Designing a minibinder against a Capnocytophaga allergen V5/Tpx-1 family protein

The target is an allergen V5/Tpx-1 family protein from Capnocytophaga sp. oral taxon 338.

Target sequence: MKKMILLISALFFMQCSKSGTPSNAQEPSTEASTIVRLVNQYRSKVCDCGATPFKAVPQVKWSKRISEVAQAHSEDMARRGKLDHYSANGDGPGARLRKAGYRWSFYTENVAQGNLTPQQVMELWMKSPAHCANIMNDRVNEVGIGHSGTYWTLLFGSEK

Starting binder sequence: MRRLRVTPENYDEFLQALLLALAAGDPSWKEYLEKAIEFGADNPEALQDFFQKLADSPNPEVQRAAARYRRRFWRLVEEARRRRR

This is the structural model for those sequences.
């Protein structure tokens, strides 16, 4: 079943350099900063997600709390070798956010597997109609990113 | 699709059937819609998680339908949740 999931995630084997040290600061890492910038570049323009048109939408801002949730899920996927929105304990993204104290009103999540640069993983998601729609969603205003091994998690939310 | 009792165990199958009917222009989606909204209103976390799962569906028609209808469907669910309060 992993290979069928990879059909959507466009698995390909690319060589990537291992990047810098973890940050526990209030600011995003360079990798997270790059993803947030790319997300906001796509969100700033009219975008067709497959056949579904989306208007430009407001920028999202980086959230440390959402990034910690996304990172933990990427680590869970990497430990299990499994691309999945559900963690080993059965939690989906909504439960993961809630347990981190994020009282969401809405959320979307994209996951991917591959030796991908930030530009490559964003292009992969934007080519998929459902993942593109998650990025272009007008109900979310915050974003976090996780990356562990070859596993990526892009998680958006809005609090109530 | 037959009239089914929507449960947590079959909701993903039910939602998938609704989305495929919408994508195909099959008017049977009308029978599914009210029940799907009612379940989502009672189980909003499960609903949102299922839409995430459908983004990774191996069926591209399911993927496209999920992308196309998620926002509108959630609006209907939000309205239903307000009425239940």

Every structure and binding outcome described here is a computational prediction, and none comes from an experiment.

The first design mutates the binder with K53M in helix 3 and R70M in helix 4, and predicted binding is improved. The starting binder has no reliable placement, whereas now M53 rests against target Y86 and M70 against target A133. Uncharged methionines may suit these nonpolar contacts, though either mutation could be responsible. Both are carried forward.

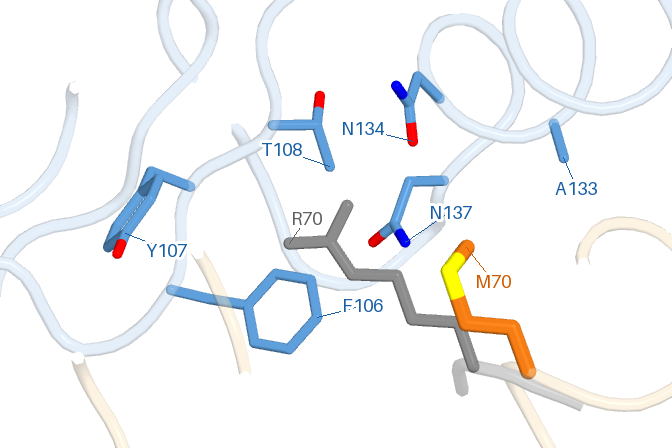
R70M near target F106, A133 and N134, with the old side chain gray, the new one orange and target residues blue. The close-ups each come from a single predicted structure, whose polar contacts are dashed; the discussion ignores those that don't recur across predictions.

D49E, in helix 3, is predicted to be severely damaging. Binder D49 sits against target G92, P93 and Y107, hydrogen bonding to Y107 and the G94 backbone. With glutamate, the binder cannot be placed with confidence. The charge is the same, so the extra methylene probably pushes the carboxylate beyond its partners.

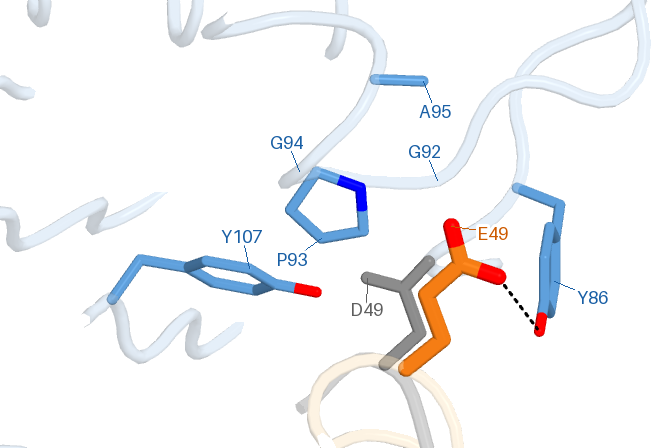
D49E beside target G92, P93, G94 and Y107.

With R64E in helix 4, predicted binding is stronger. The arginine has no lasting contact, while glutamate lies against target G50 and P129 and hydrogen bonds to the A51 backbone. A carboxylate can accept a bond from a backbone NH, which may anchor this helix. Neighboring binder Q63 also gains contact with target P129. R64E joins the best design so far.

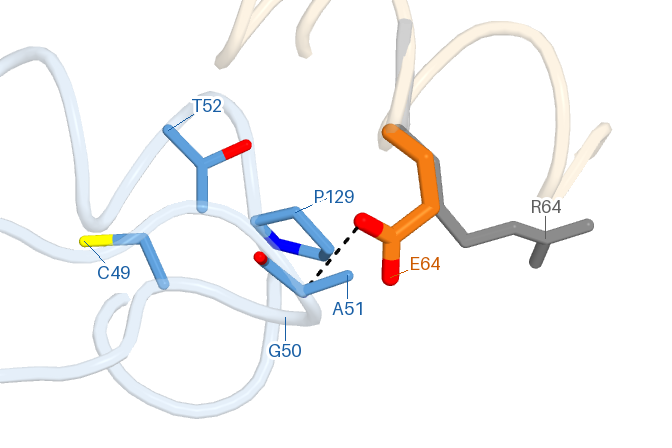
R64E beside target G50, A51 and P129.

Combining E45T and D49V in helix 3 greatly reduces predicted binding. Binder E45 normally touches target G94 and W104, hydrogen bonds to the A95 backbone and forms a salt bridge with R98. This design removes the carboxylates at both 45 and 49 and has no dependable binding mode. Their separate effects are unknown.

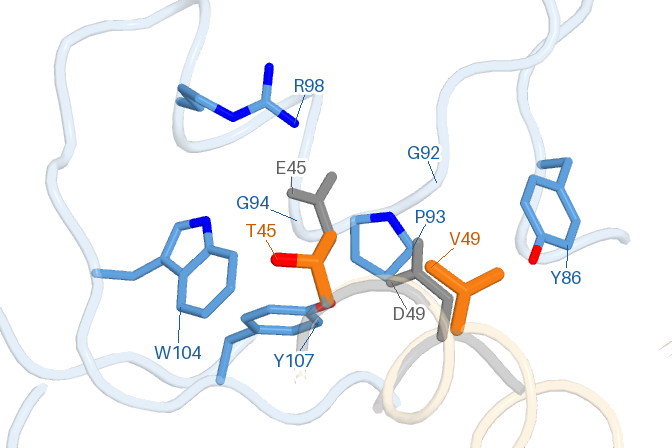
E45T and D49V, overlaid on the earlier design's pose, near target G94, R98 and Y107.

E45K alone makes predicted binding far weaker. Again the binder has no settled position. Lysine would put a positive charge near target R98, so the likely cause is an attraction turned into a repulsion.

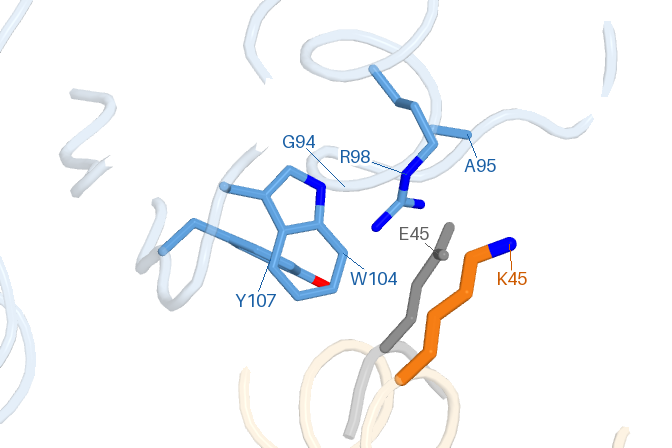
E45K near target A95, R98 and W104.

The design with D56Y in helix 3 and V77F in helix 4 is inferior by the score. Binder D56 hydrogen bonds to target H85 and H131. Tyrosine keeps the H131 bond and reaches target L83 and V111, but loses the H85 bond. Meanwhile, F77 gives up the valine's contact with target F106. Either loss may outweigh the added packing.

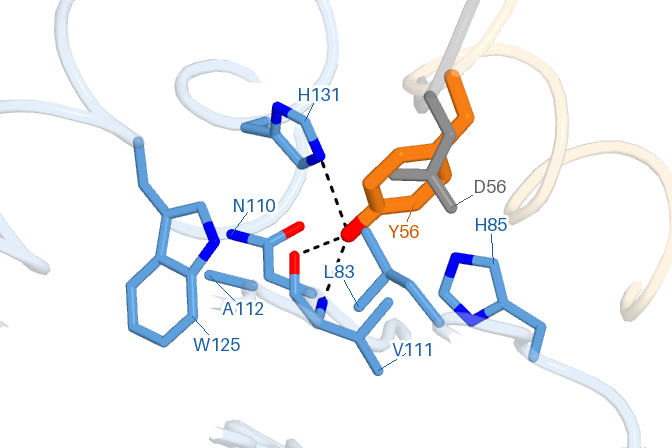
D56Y among target L83, H85, V111 and H131.

Predicted binding is sharply reduced by E45M together with R75Q in helix 4. Binder residue 75 only grazes target R139, before and after. M45 still lies against target G94 and W104, but loses the R98 salt bridge and the A95 hydrogen bond. Taken with E45K, this suggests that position 45 needs its carboxylate and that packing cannot replace it.

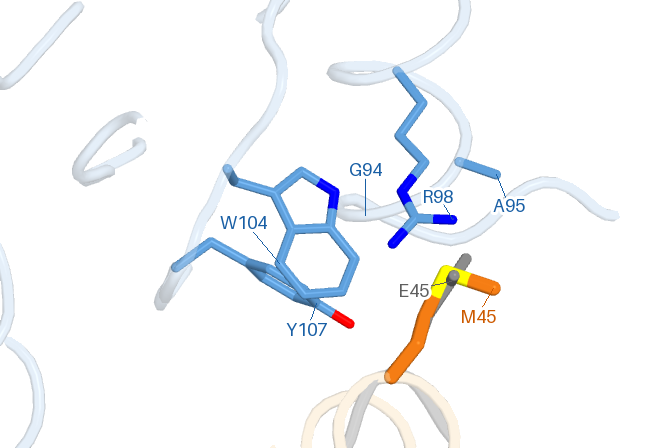
E45M near target G94, A95, R98 and W104.

Q52L in helix 3, paired with W74Y in helix 4, is predicted to be tolerated. Binder Q52 touches target H85 and T108 and hydrogen bonds to H85, N134 and the E109 backbone. Leucine loses those bonds but adds packing on target P93 and E109, perhaps in compensation. Y74 keeps the tryptophan's contacts with target F106 and R139, though not F54 and N137. With no clear gain, neither is kept.

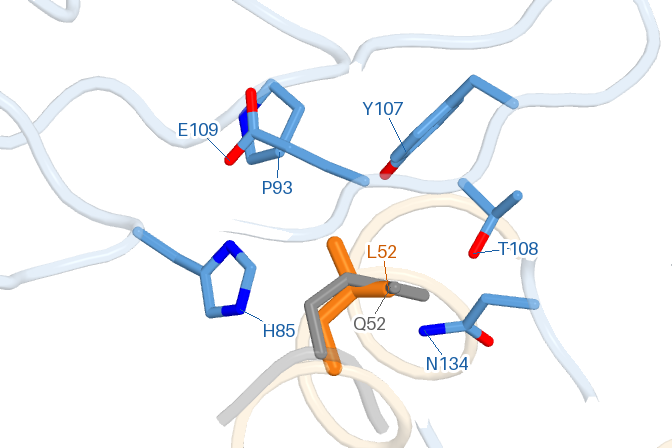
Q52L beside target H85, P93, T108 and E109.

Q52T with E78D in helix 4 also leaves predicted binding essentially unchanged. Threonine loses target H85 but touches T108 and E109, and its backbone bonds to N134. Binder E78 lies against target F106 and R139, whereas D78 forms a salt bridge with R139. Gains and losses may cancel, and the best design so far stands.

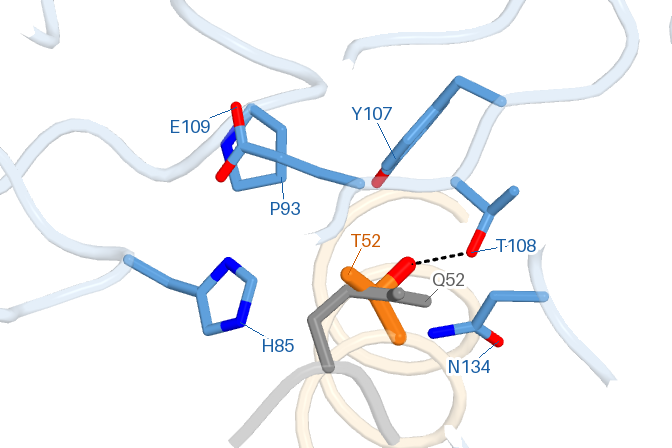
Q52T beside target H85, T108, E109 and N134.

E64Q and A67H, both in helix 4, are predicted to be highly damaging. No trustworthy complex emerges. Binder position 64 loses its charge, and a bulky ring replaces the methyl group that A67 sets against target P129. Either change could unseat the helix.

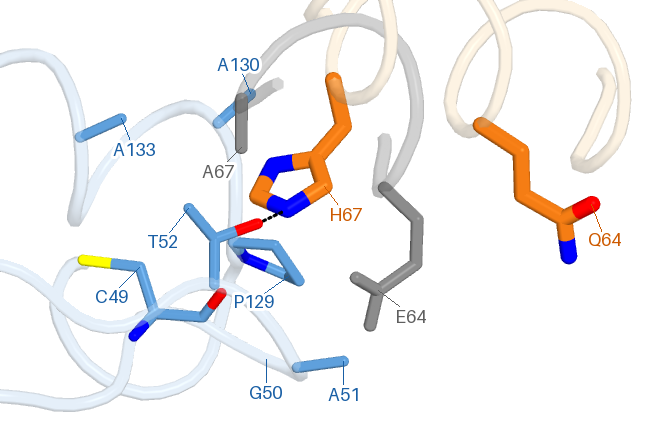
E64Q and A67H near target G50, A51 and P129.

With A67N alone, predicted binding is much weaker. Even this modest polar side chain leaves the binder's placement uncertain, suggesting that the helix passes target P129 with little room to spare.

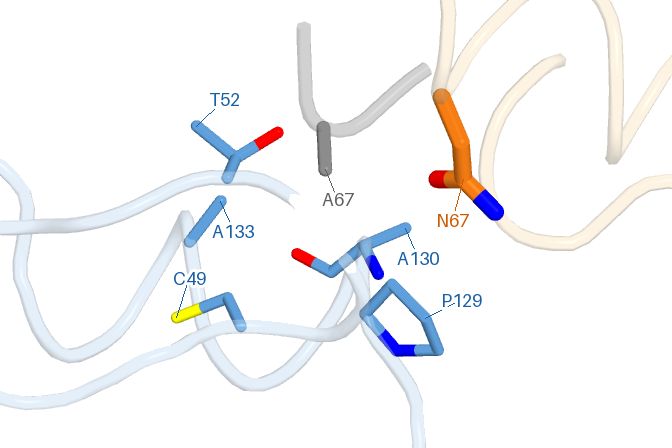
A67N near target P129, A130 and A133.

Predicted binding is about unchanged by Q48Y in helix 3. Binder Q48 touches target Y107 and hydrogen bonds to its backbone. Tyrosine trades that bond for wider packing across target W104, F106 and Y107, while the bond from binder E45 to target A95 disappears. The exchange seems even, and Q48 stays.

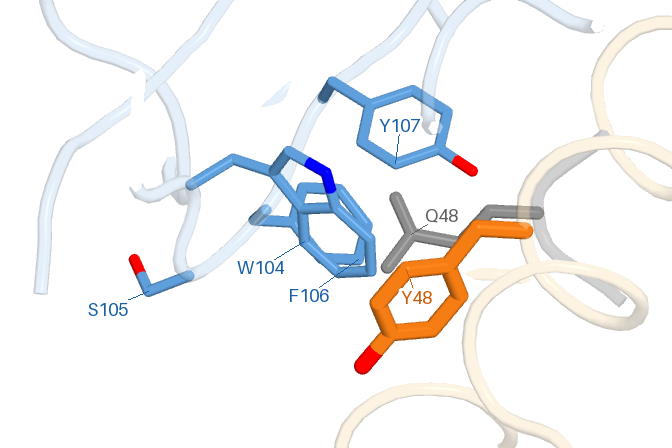
Q48Y beside target W104, F106 and Y107.

A design carrying Q63M and A67I in helix 4 is far inferior by the score. Binder Q63 hydrogen bonds to target S128 and, like A67, touches P129, but the mutant has no convincing docked position. Crowding at 67 would fit the histidine and asparagine results, although losing the glutamine may also matter.

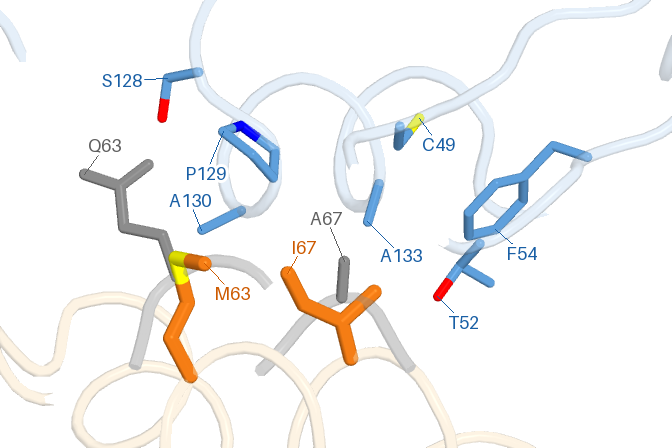
Q63M and A67I near target S128, P129 and A130.

P44L in helix 3 with R68K in helix 4 is predicted to be advantageous. Binder positions 44 and 68 only brush target Y107 and T52, respectively, before and after, so their own contacts do not explain the gain. Elsewhere, binder Q48 and M70 pick up target F106 as binder V77 loses it, and binder M53 reaches target H85. Both mutations enter the best design so far.

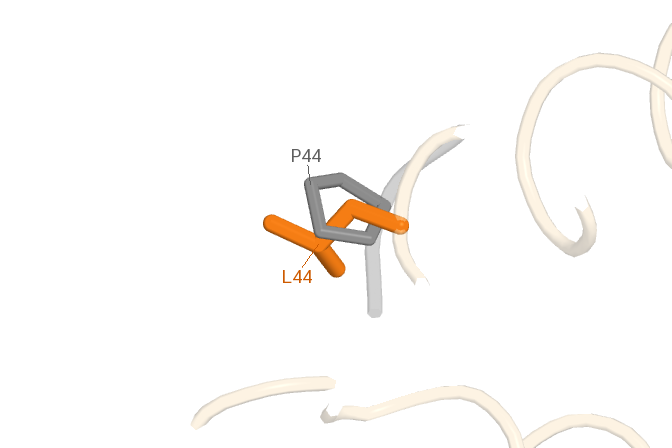
P44L, with no target residue near enough to be drawn.

Q52N with W74Q reduces predicted binding. Asparagine preserves the glutamine's hydrogen bonds, and Q74 still touches target F106 and R139 while adding bonds to N137 and D138. However, binder D49 loses its bond to target G94. That disturbance, or the missing aromatic ring at 74, may account for the decline.

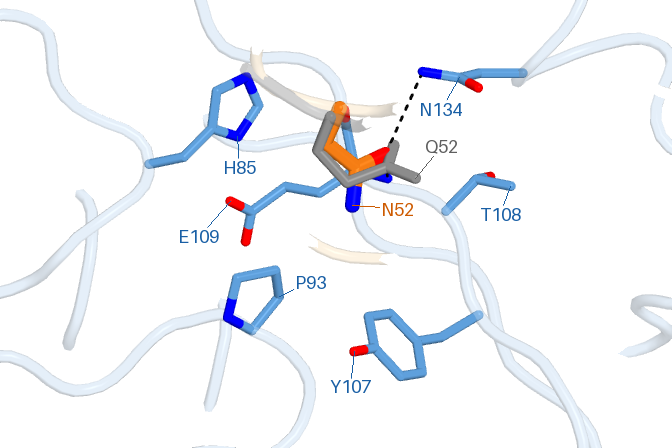
Q52N beside target H85, T108, E109 and N134.

For Q52V with W74Y, predicted binding is weaker. Valine packs against target H85, T108 and E109 without the glutamine's hydrogen bonds, while Y74 adds a bond to the target Y107 backbone. W74Y was tolerated alongside Q52L, so valine may be the poorer substitute, but the parent design also differs.

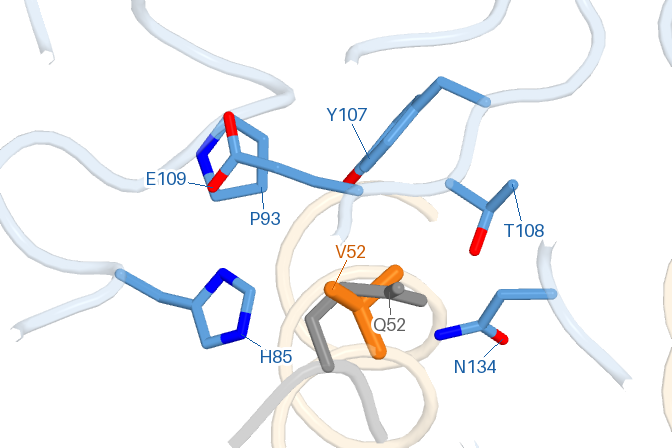
Q52V beside target H85, T108 and E109.

The best design overall carries P44L, K53M, R64E, R68K and R70M. Its predicted binding is far stronger than that of the starting binder, and its interface is modelled with confidence.

Final binder sequence: MRRLRVTPENYDEFLQALLLALAAGDPSWKEYLEKAIEFGADNLEALQDFFQMLADSPNPEVQEAAAKYMRRFWRLVEEARRRRR

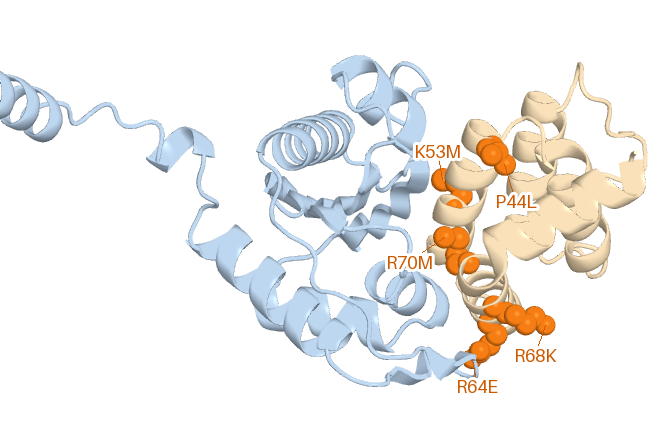
The final complex, with the target pale blue, the binder pale orange and side chains that differ from the start shown as orange spheres.

The predictions favor a binder that meets this target with helices 3 and 4. In helix 3, they call for glutamate at 45, facing target R98, and the shorter aspartate at 49, facing target G94 and Y107. Binder D56, bonded to target H85 and H131, and M53, against H85 and Y86, are worth keeping, though neither was tested alone. Position 48 accepts glutamine or tyrosine. Position 52 allows some substitutions, but no design that replaces its glutamine comes out ahead.

In helix 4, the predictions favor glutamate at 64 for the target A51 backbone and a small alanine at 67 against target P129, with binder Q63 bonding to target S128. Binder M70, F73 and W74 supply nonpolar and aromatic packing on target F106. The changes to avoid most are removing or reversing the charge at 45, lengthening the side chain at 49 and enlarging the one at 67.